Fitting a minibinder to the loops of a bacterial cupin

This site on a bacterial ChrR-like cupin domain-containing protein posed an awkward chemical problem. Much of it consisted of loops rich in proline and glycine, so a binder had to cover small nonpolar patches while accommodating exposed backbone and acidic side chains beside them.

The target sequence: MAKPEFEFFPVTDVEYTVCPGGDPAITERILARDPDGNVATRILRYEPGADSTPMGVQKHDFWEEVYILEGSFTDLTLGQTFTAGMYACRPPGMPHGPWRTDEGVVTFEVRYHSR

The starting 92-residue minibinder: GLEPFKGLSAEALRATILFAKKVLLRRTEESFQLNYRRFREQIRRMGDPRALRAFEALAERARGASAEELERIIAELEEILGPDDEENYYYI

Backbone model:
């Protein structure tokens, strides 16, 4: 199954929403969803002061590539702060987070399964 | 105590658990009110008035609760939720 075909559109056409059962300080614009693998291309936003400690360290069974568009956040496990212009490539199973941000952060993320 | 949560959706239970954990994380009135406002709206949008009523009652108990009481609330809610599907969580 694959993400749908889309020509260029303003991402502002897609509202920010909270993941089901997620933290409302962390919201997403789903740009292209592949329904068959629970993966998507999205813009993710943390409000200023957000802290995902209650959600714990995360691992996924998919690849996730992340580019930071605005702001910064700190990986509380690594004790490192990452800022706009930085990129991460997460293979399946890579542990990451939890995260804290003082000023807020916005990322562009591509999640997918490899063949 | 938490009988009203039995029979609610996994989504409502997860949101309520996360709210309680955030109250435990930051113990100020300012933090409580911010989290209450955000989580109440999220639960309201789920469209089940039973979930909203249960959440509001829990929030009233959680306001001013000791860390030990919050931990008990979280544990009881996690027991009601049971095993959870990791596919229902979207994280960074």
């Amino acid at each position: 199954m694959a993400k749908p075909e889309f020509e260029f559109f303003p991402v502002t056409d897609v509202e920010y929403t909270v993941c089901p059962g997620g933290d409302p300080a962390i919201t997403e614009r789903i740009l292209a969803r592949d329904p068959d693998g629970n993966v998507a291309t999205r813009i993710l936003r943390y409000e200023p002061g957000a802290d995902s400690t209650p959600m714990g360290v995360q691992k996924h069974d998919f690849w996730e590539e992340v580019y930071i568009l605005e702001g910064s956040f700190t990986d509380l496990t690594l004790g490192q702060t990452f800022t706009a212009g930085m990129y991460a490539c997460r293979p399946p199973g890579m542990p990451h987070g939890p995260w804290r941000t003082d000023e807020g952060v916005v990322t562009f993320e591509v999640r997918y399964h490899s063949r | 105590g938490l009988e009203p949560f039995k029979g609610l959706s996994a989504e409502a239970l997860r949101a309520t658990i996360l709210f309680a954990k955030k109250v435990l994380l930051r113990r100020t009135e300012e933090s409580f009110q911010l989290n209450y406002r955000r989580f109440r709206e999220q639960i309201r949008r789920m469209g089940d008035p039973r979930a909203l009523r249960a959440f509001e009652a829990l929030a009233e108990r959680a306001r001013g609760a000791s860390a030990e009481e919050l931990e008990r609330i979280i544990a009881e809610l996690e027991e009601i939720l049971g095993p959870d599907d990791e596919e229902n969580y979207y994280y960074i």

All structures and binding effects here were computed, and would need experiments to confirm them.

Initially, the binder's first helix lay across target P20 to D23 and D51 to M55, its second helix met target V18, P24 and E47, and its C-terminal tail reached target R42 and R111. Each step mutated the incumbent, meaning the best design so far.

Step 1 was Q42Y+Y91F. Binder Q42, on helix 2, touched target V18, while Y91 in the tail lay against target M55 and Q58 and hydrogen-bonded through its backbone to target R42 and R111. With these mutations the complex was predicted to be about as stable as before, so the incumbent stayed. Y42 added contact with target G22 and P24, while F91 kept the packing but lost the hydrogen bonds. A gain and a loss may have cancelled.

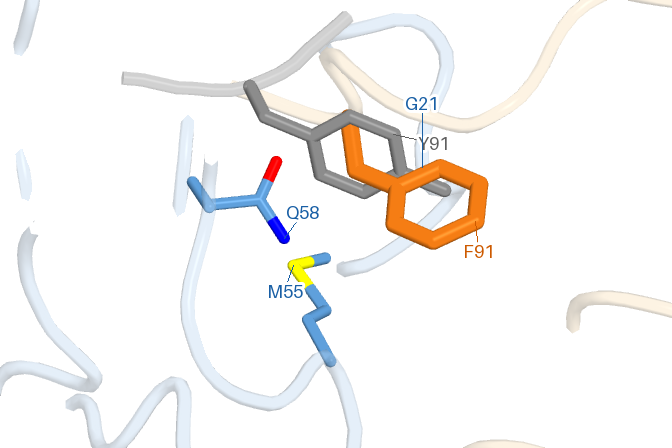
Y91F near target G21, M55 and Q58, with the old binder overlaid on the new pose, the old side chain gray, the new one orange and target residues blue. Each close-up shows one of several predicted models, with close polar atoms joined by dashes; the text follows the consensus of the predictions, so the two can differ.

Step 2 was L25K+Y90H. L25 on helix 1 covered target D51, T53 and P54, and Y90 in the tail touched target P20 and hydrogen-bonded to target N38. The variant was predicted to bind less strongly than the incumbent. It could not be placed reliably, and neither mutation could be singled out as the cause.

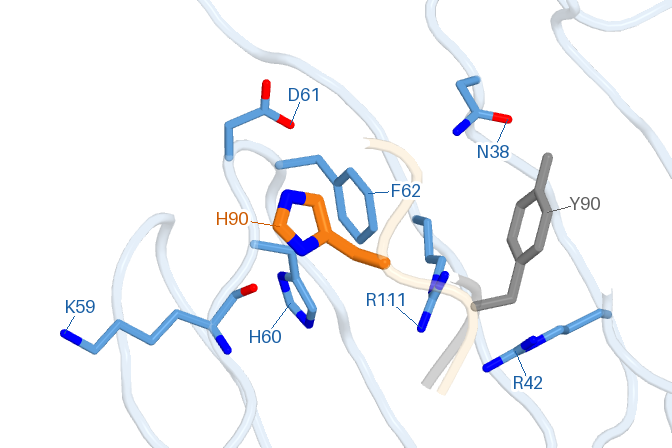
Y90H with target N38, R42, H60 and R111.

Step 3 was F39Y, on helix 2, where the phenyl ring rested on target P24. This yielded a looser binder in the prediction, with no dependable pose. Aromatic rings stack well on proline, but an added hydroxyl can be costly if it is shielded from water without a partner, which may have happened here.

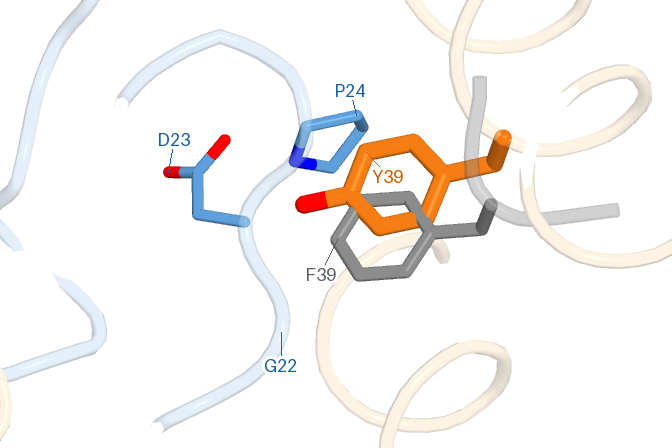
F39Y beside target G22, D23 and P24.

Step 4, E11R+F39Y, paired that mutation with a charge reversal on helix 1, where E11 touched target P20. The modelled association seemed to deteriorate, and the geometry was uncertain. Since F39Y had been unfavorable alone, this suggested only that arginine did not rescue it.

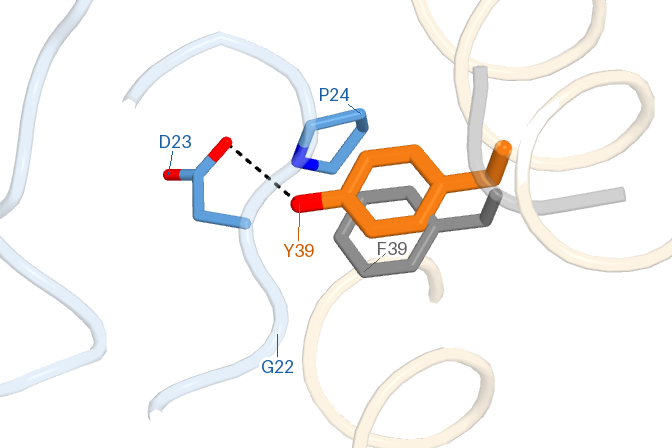
F39Y in the double mutant, with target G22, D23 and P24.

Step 5 was K22F. This helix 1 lysine formed a salt bridge with target D23, hydrogen-bonded to the backbone of target D51 and leaned on target P54. Afterward, the binder was expected to hold on more loosely than the incumbent. No trustworthy pose emerged, but a phenyl ring could supply neither polar interaction, which probably mattered.

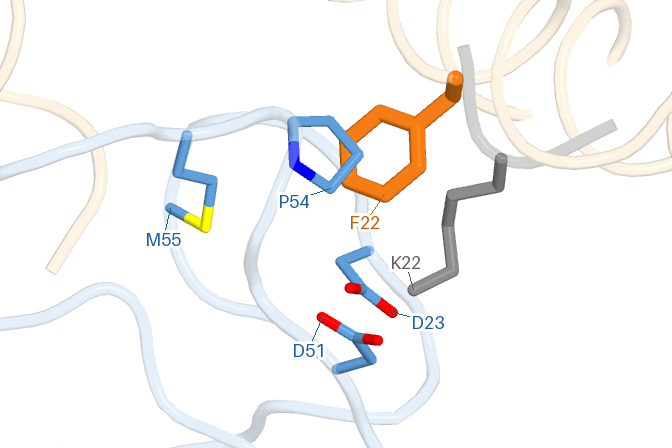
K22F among target D23, D51, P54 and M55.

Step 6 was E11I+L18I, both on helix 1. E11 touched target P20, and L18 spanned target G22, D23, P54 and M55. The computed complex became more stable, making this the incumbent. I11 stayed on target P20, I18 kept all of leucine's partners except target P54, and binder R38 gained a salt bridge with target E47. Isoleucine plausibly suited a proline surface better than glutamate did, though neither mutation was tested alone.

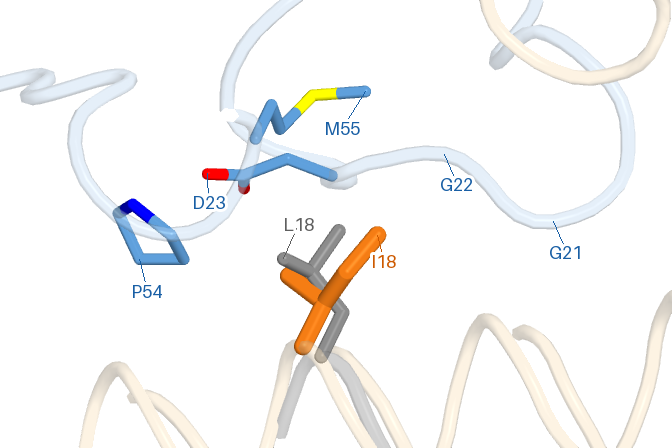
L18I with target G21, G22, D23, P54 and M55.

Step 7 was I92V, at the tip of the tail. In the incumbent's model, I92 touched target L44, F73, W99 and E109, with a backbone hydrogen bond to that tryptophan. Predicted binding was about as strong as the incumbent's, and the mutation was not kept. V92 lost the hydrogen bond and the contact with target E109, suggesting that neither contributed much.

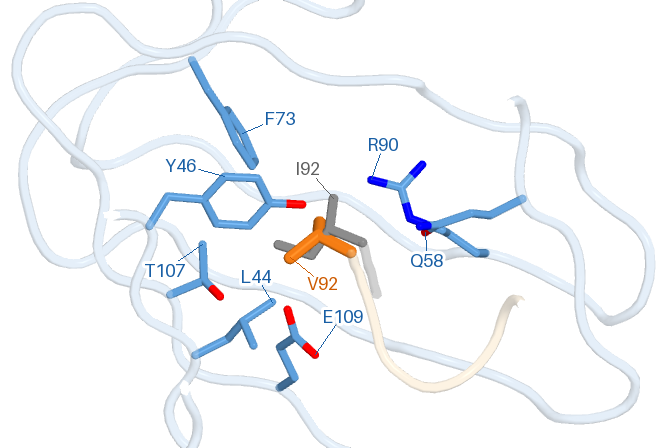
I92V near target L44, Y46, F73 and E109.

Step 8 applied F39Y to the updated binder, in which F39 lay against target D23 as well as P24. It gave a far looser binder by prediction. The pose was unreliable, so a poorly accommodated hydroxyl remained only an inference.

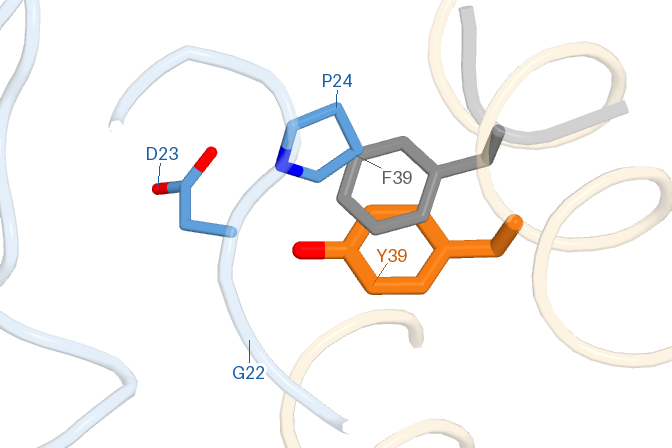
F39Y alongside target G22, D23 and P24.

Step 9, I92K, put a charge where isoleucine had touched target L44, F73, W99 and E109. The modelled association seemed to hold, and the incumbent stayed. K92 gave up those contacts and made a backbone hydrogen bond to target R111 instead. The tail could apparently settle in more than one way.

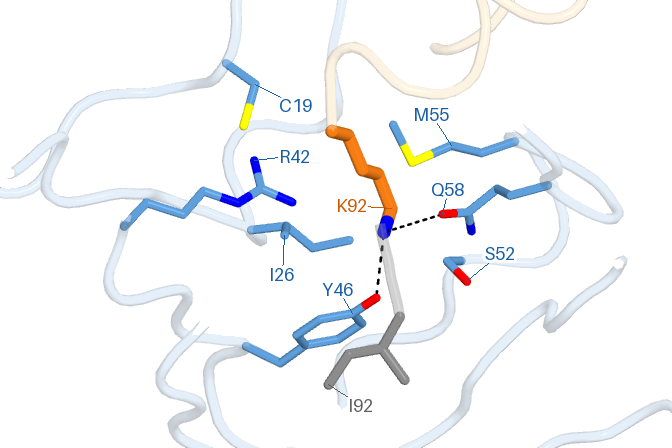
I92K near target R42, Y46, M55 and Q58, with the old binder overlaid on the new pose.

Step 10 was K22Q, replacing the lysine that linked target D23 to the backbone of target D51 alongside P54. The binder was then predicted to hold on more tightly, and it became the incumbent. Q22 hydrogen-bonded to both partners and still touched target P54, while binder R38 traded its salt bridge with target E47 for simple contact. Taken with K22F, this suggested that the position needed hydrogen-bond donors more than a charge.

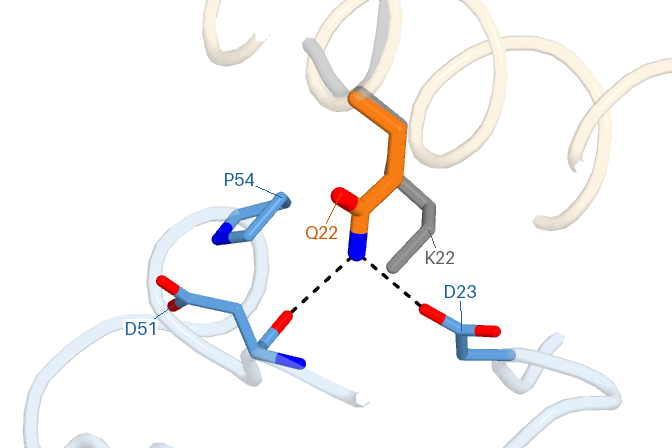
K22Q with target D23, D51 and P54.

Step 11 was Q42V+Y90T. Binder Q42 rested on target V18, while Y90 now only grazed target C19, N38, R42, Q58 and R111. With both mutations, the complex was computed to be far less stable and had no clear pose. Valine's short reach and modest helix propensity might have hurt, but so might the loss of the tail's ring.

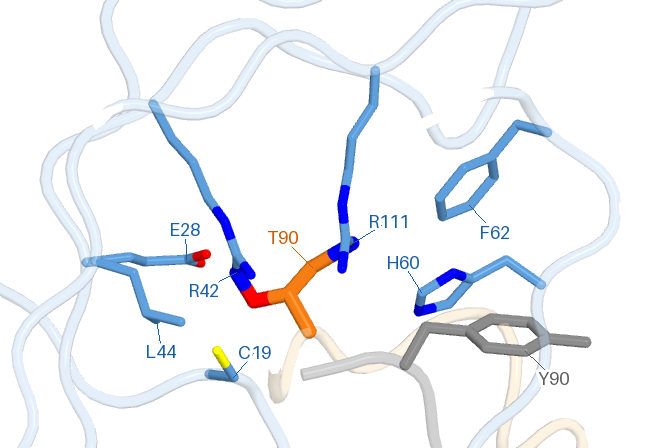
Y90T near target C19, R42, H60 and R111.

Step 12 was I18T+I92Y. I18 covered target G22, D23 and M55, while I92 now touched target Y46 and W99 and made backbone hydrogen bonds to target H96 and R111. The variant was predicted to bind far less strongly. T18 hydrogen-bonded to the backbone of target G21 but lost target G22 and M55. Y92 moved onto target I26, S52, M55 and Q58, and binder R26 came close to the like-charged target R100. Lost nonpolar packing, the shifted tail and repulsion could each have contributed.

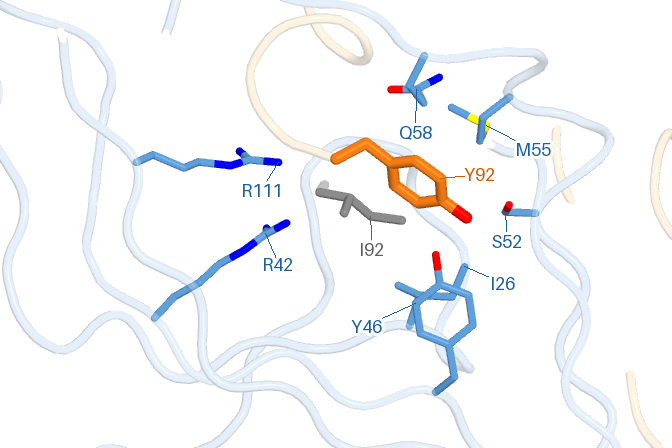
I92Y among target I26, S52, M55, Q58 and R111, with the old binder overlaid on the new pose.

Step 13 was Q42W, enlarging the helix 2 residue that touched target V18. The computed result was a looser binder. W42 reached target V18, G22 and P24, but binder I11, I18 and R38 lost contact with target P20, M55 and P24, respectively. Binder R26 also approached target R100 again. The bulky indole may have made its contacts at the expense of the wider fit.

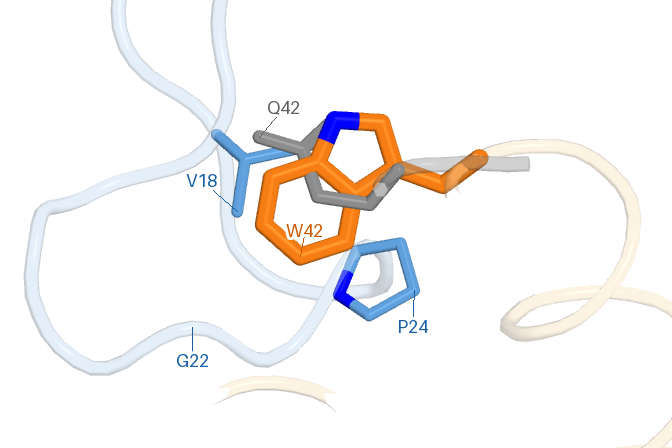
Q42W with target V18, G22 and P24.

Step 14 tried F39Y with Q22 in place, the original ring still lying on target D23 and P24. The modelled association seemed to deteriorate sharply, again without a reliable pose. The penalty had thus persisted across different versions of the binder.

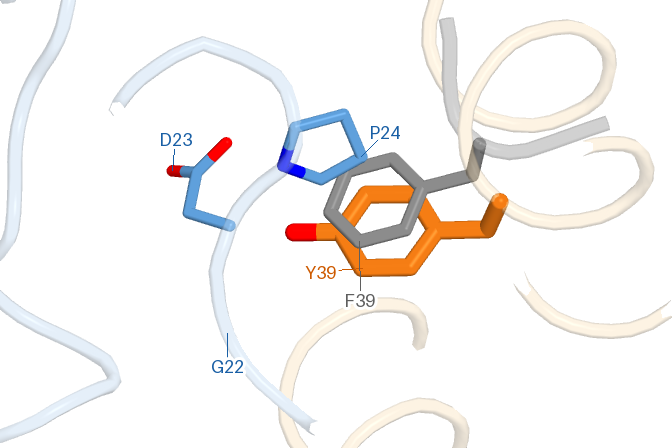
F39Y next to target G22, D23 and P24.

Step 15 was R38V, on helix 2, where arginine stretched along target P24 and E47. Afterward, the binder was expected to hold on far more loosely. Its placement was uncertain, but valine probably lacked the reach to cover that surface, and it removed a positive charge beside an acidic residue.

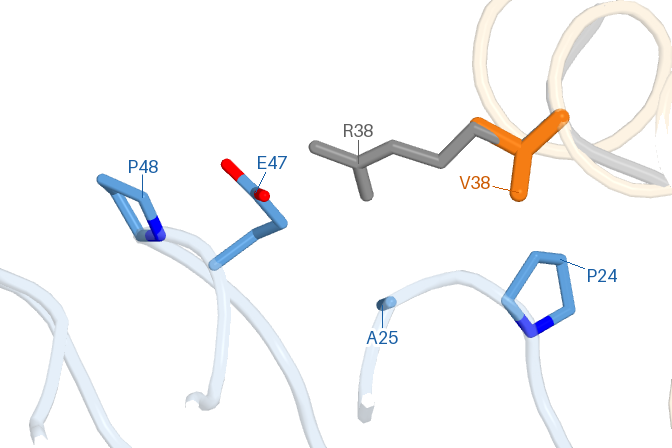
R38V near target P24, A25, E47 and P48, with the variant overlaid on the earlier design's pose.

Step 16 was Y91F alone. In the incumbent, this tail tyrosine touched target C19, G22 and M55 and hydrogen-bonded to the backbone of target G21. Without the hydroxyl, the complex was predicted to be more stable, and the mutation was carried forward. F91 lay against target N38 instead, a change that did not readily explain the gain.

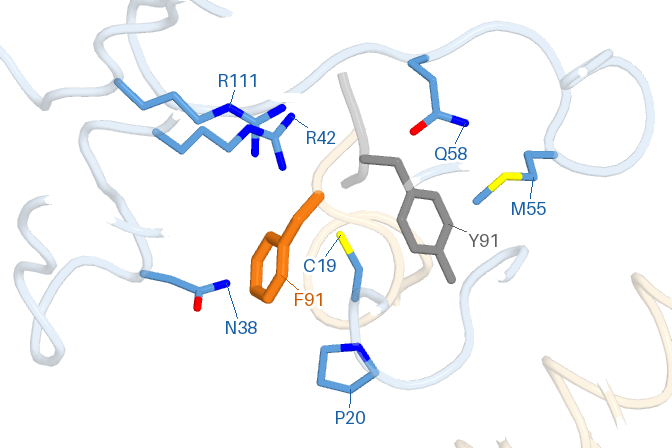
Y91F with target C19, N38, R42, M55 and R111.

Step 17 was Q42Y. Binder Q42 touched target V18 and by now also hydrogen-bonded to the backbone of target G22. The variant was predicted to bind more strongly and became the incumbent. Y42 covered target V18 and P24 and hydrogen-bonded to the backbone of target G21, while binder R38 gained contact with target A25. Tyrosine seemingly offered a ring and a polar tip without tryptophan's bulk. Q42Y+Y91F had been neutral in step 1, where this hydrogen bond was absent, so the benefit apparently depended on the intervening mutations.

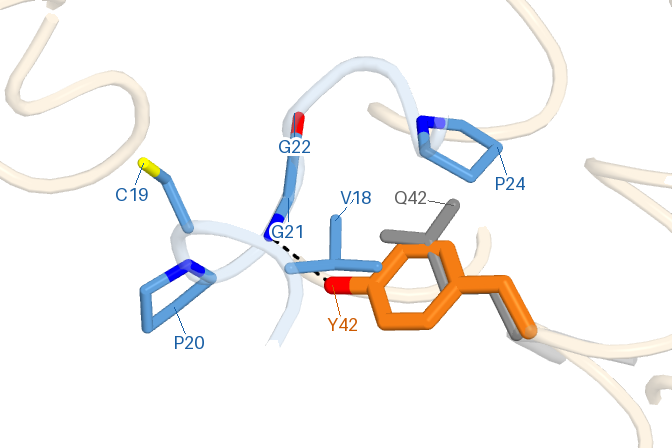
Q42Y beside target V18, G21, G22 and P24.

Step 18 was F39K, exchanging the ring on target D23 and P24 for a flexible, positively charged chain. This yielded a far looser binder in the prediction, with no credible pose. Any attraction to target D23 apparently failed to make up for the lost ring.

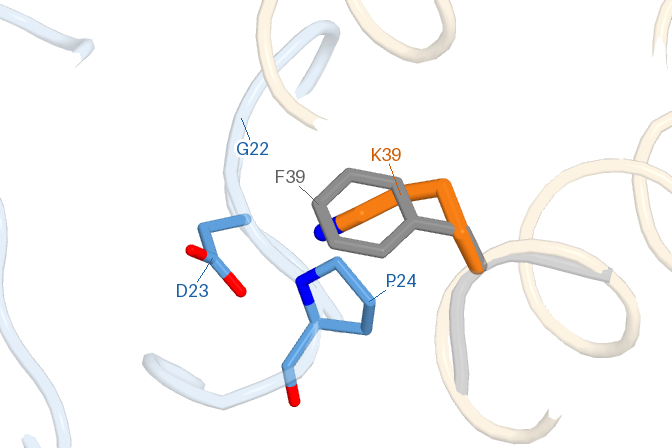
F39K near target G22, D23 and P24, with the variant overlaid on the earlier design's pose.

The best design was the one from step 17, carrying E11I+L18I+K22Q+Q42Y+Y91F. It was predicted to bind far better than the start, with a confidently modelled interface.

Its sequence: GLEPFKGLSAIALRATIIFAKQVLLRRTEESFQLNYRRFREYIRRMGDPRALRAFEALAERARGASAEELERIIAELEEILGPDDEENYYFI

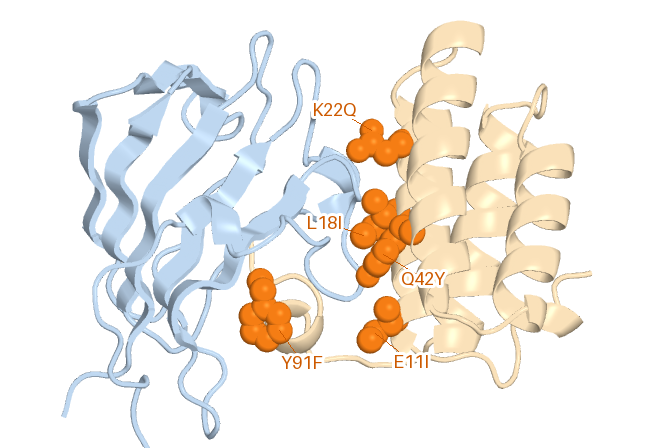
The whole final complex, with the target pale blue, the binder pale orange and side chains that differ from the start as orange spheres.

For this target, the predictions favored an interface carried mainly by two helices. On helix 1, they favored isoleucines at binder positions 11 and 18, introduced as a pair, over target P20 and the G22, D23 and M55 patch. Position 22 did best with glutamine, hydrogen-bonding to target D23 and the backbone of target D51. On helix 2, they favored surrounding target P24 with a long arginine at 38, a plain phenyl ring at 39 and a tyrosine at 42 that also reached the loop's backbone. The tail shifted between models: phenylalanine was preferred at 91 in the later background, and 92 tolerated valine or lysine.

The predictions argued against tyrosine or lysine at binder position 39, valine at 38, phenylalanine at 22 and tryptophan at 42. L25K+Y90H, Q42V+Y90T and I18T+I92Y were also disfavored, though only as pairs.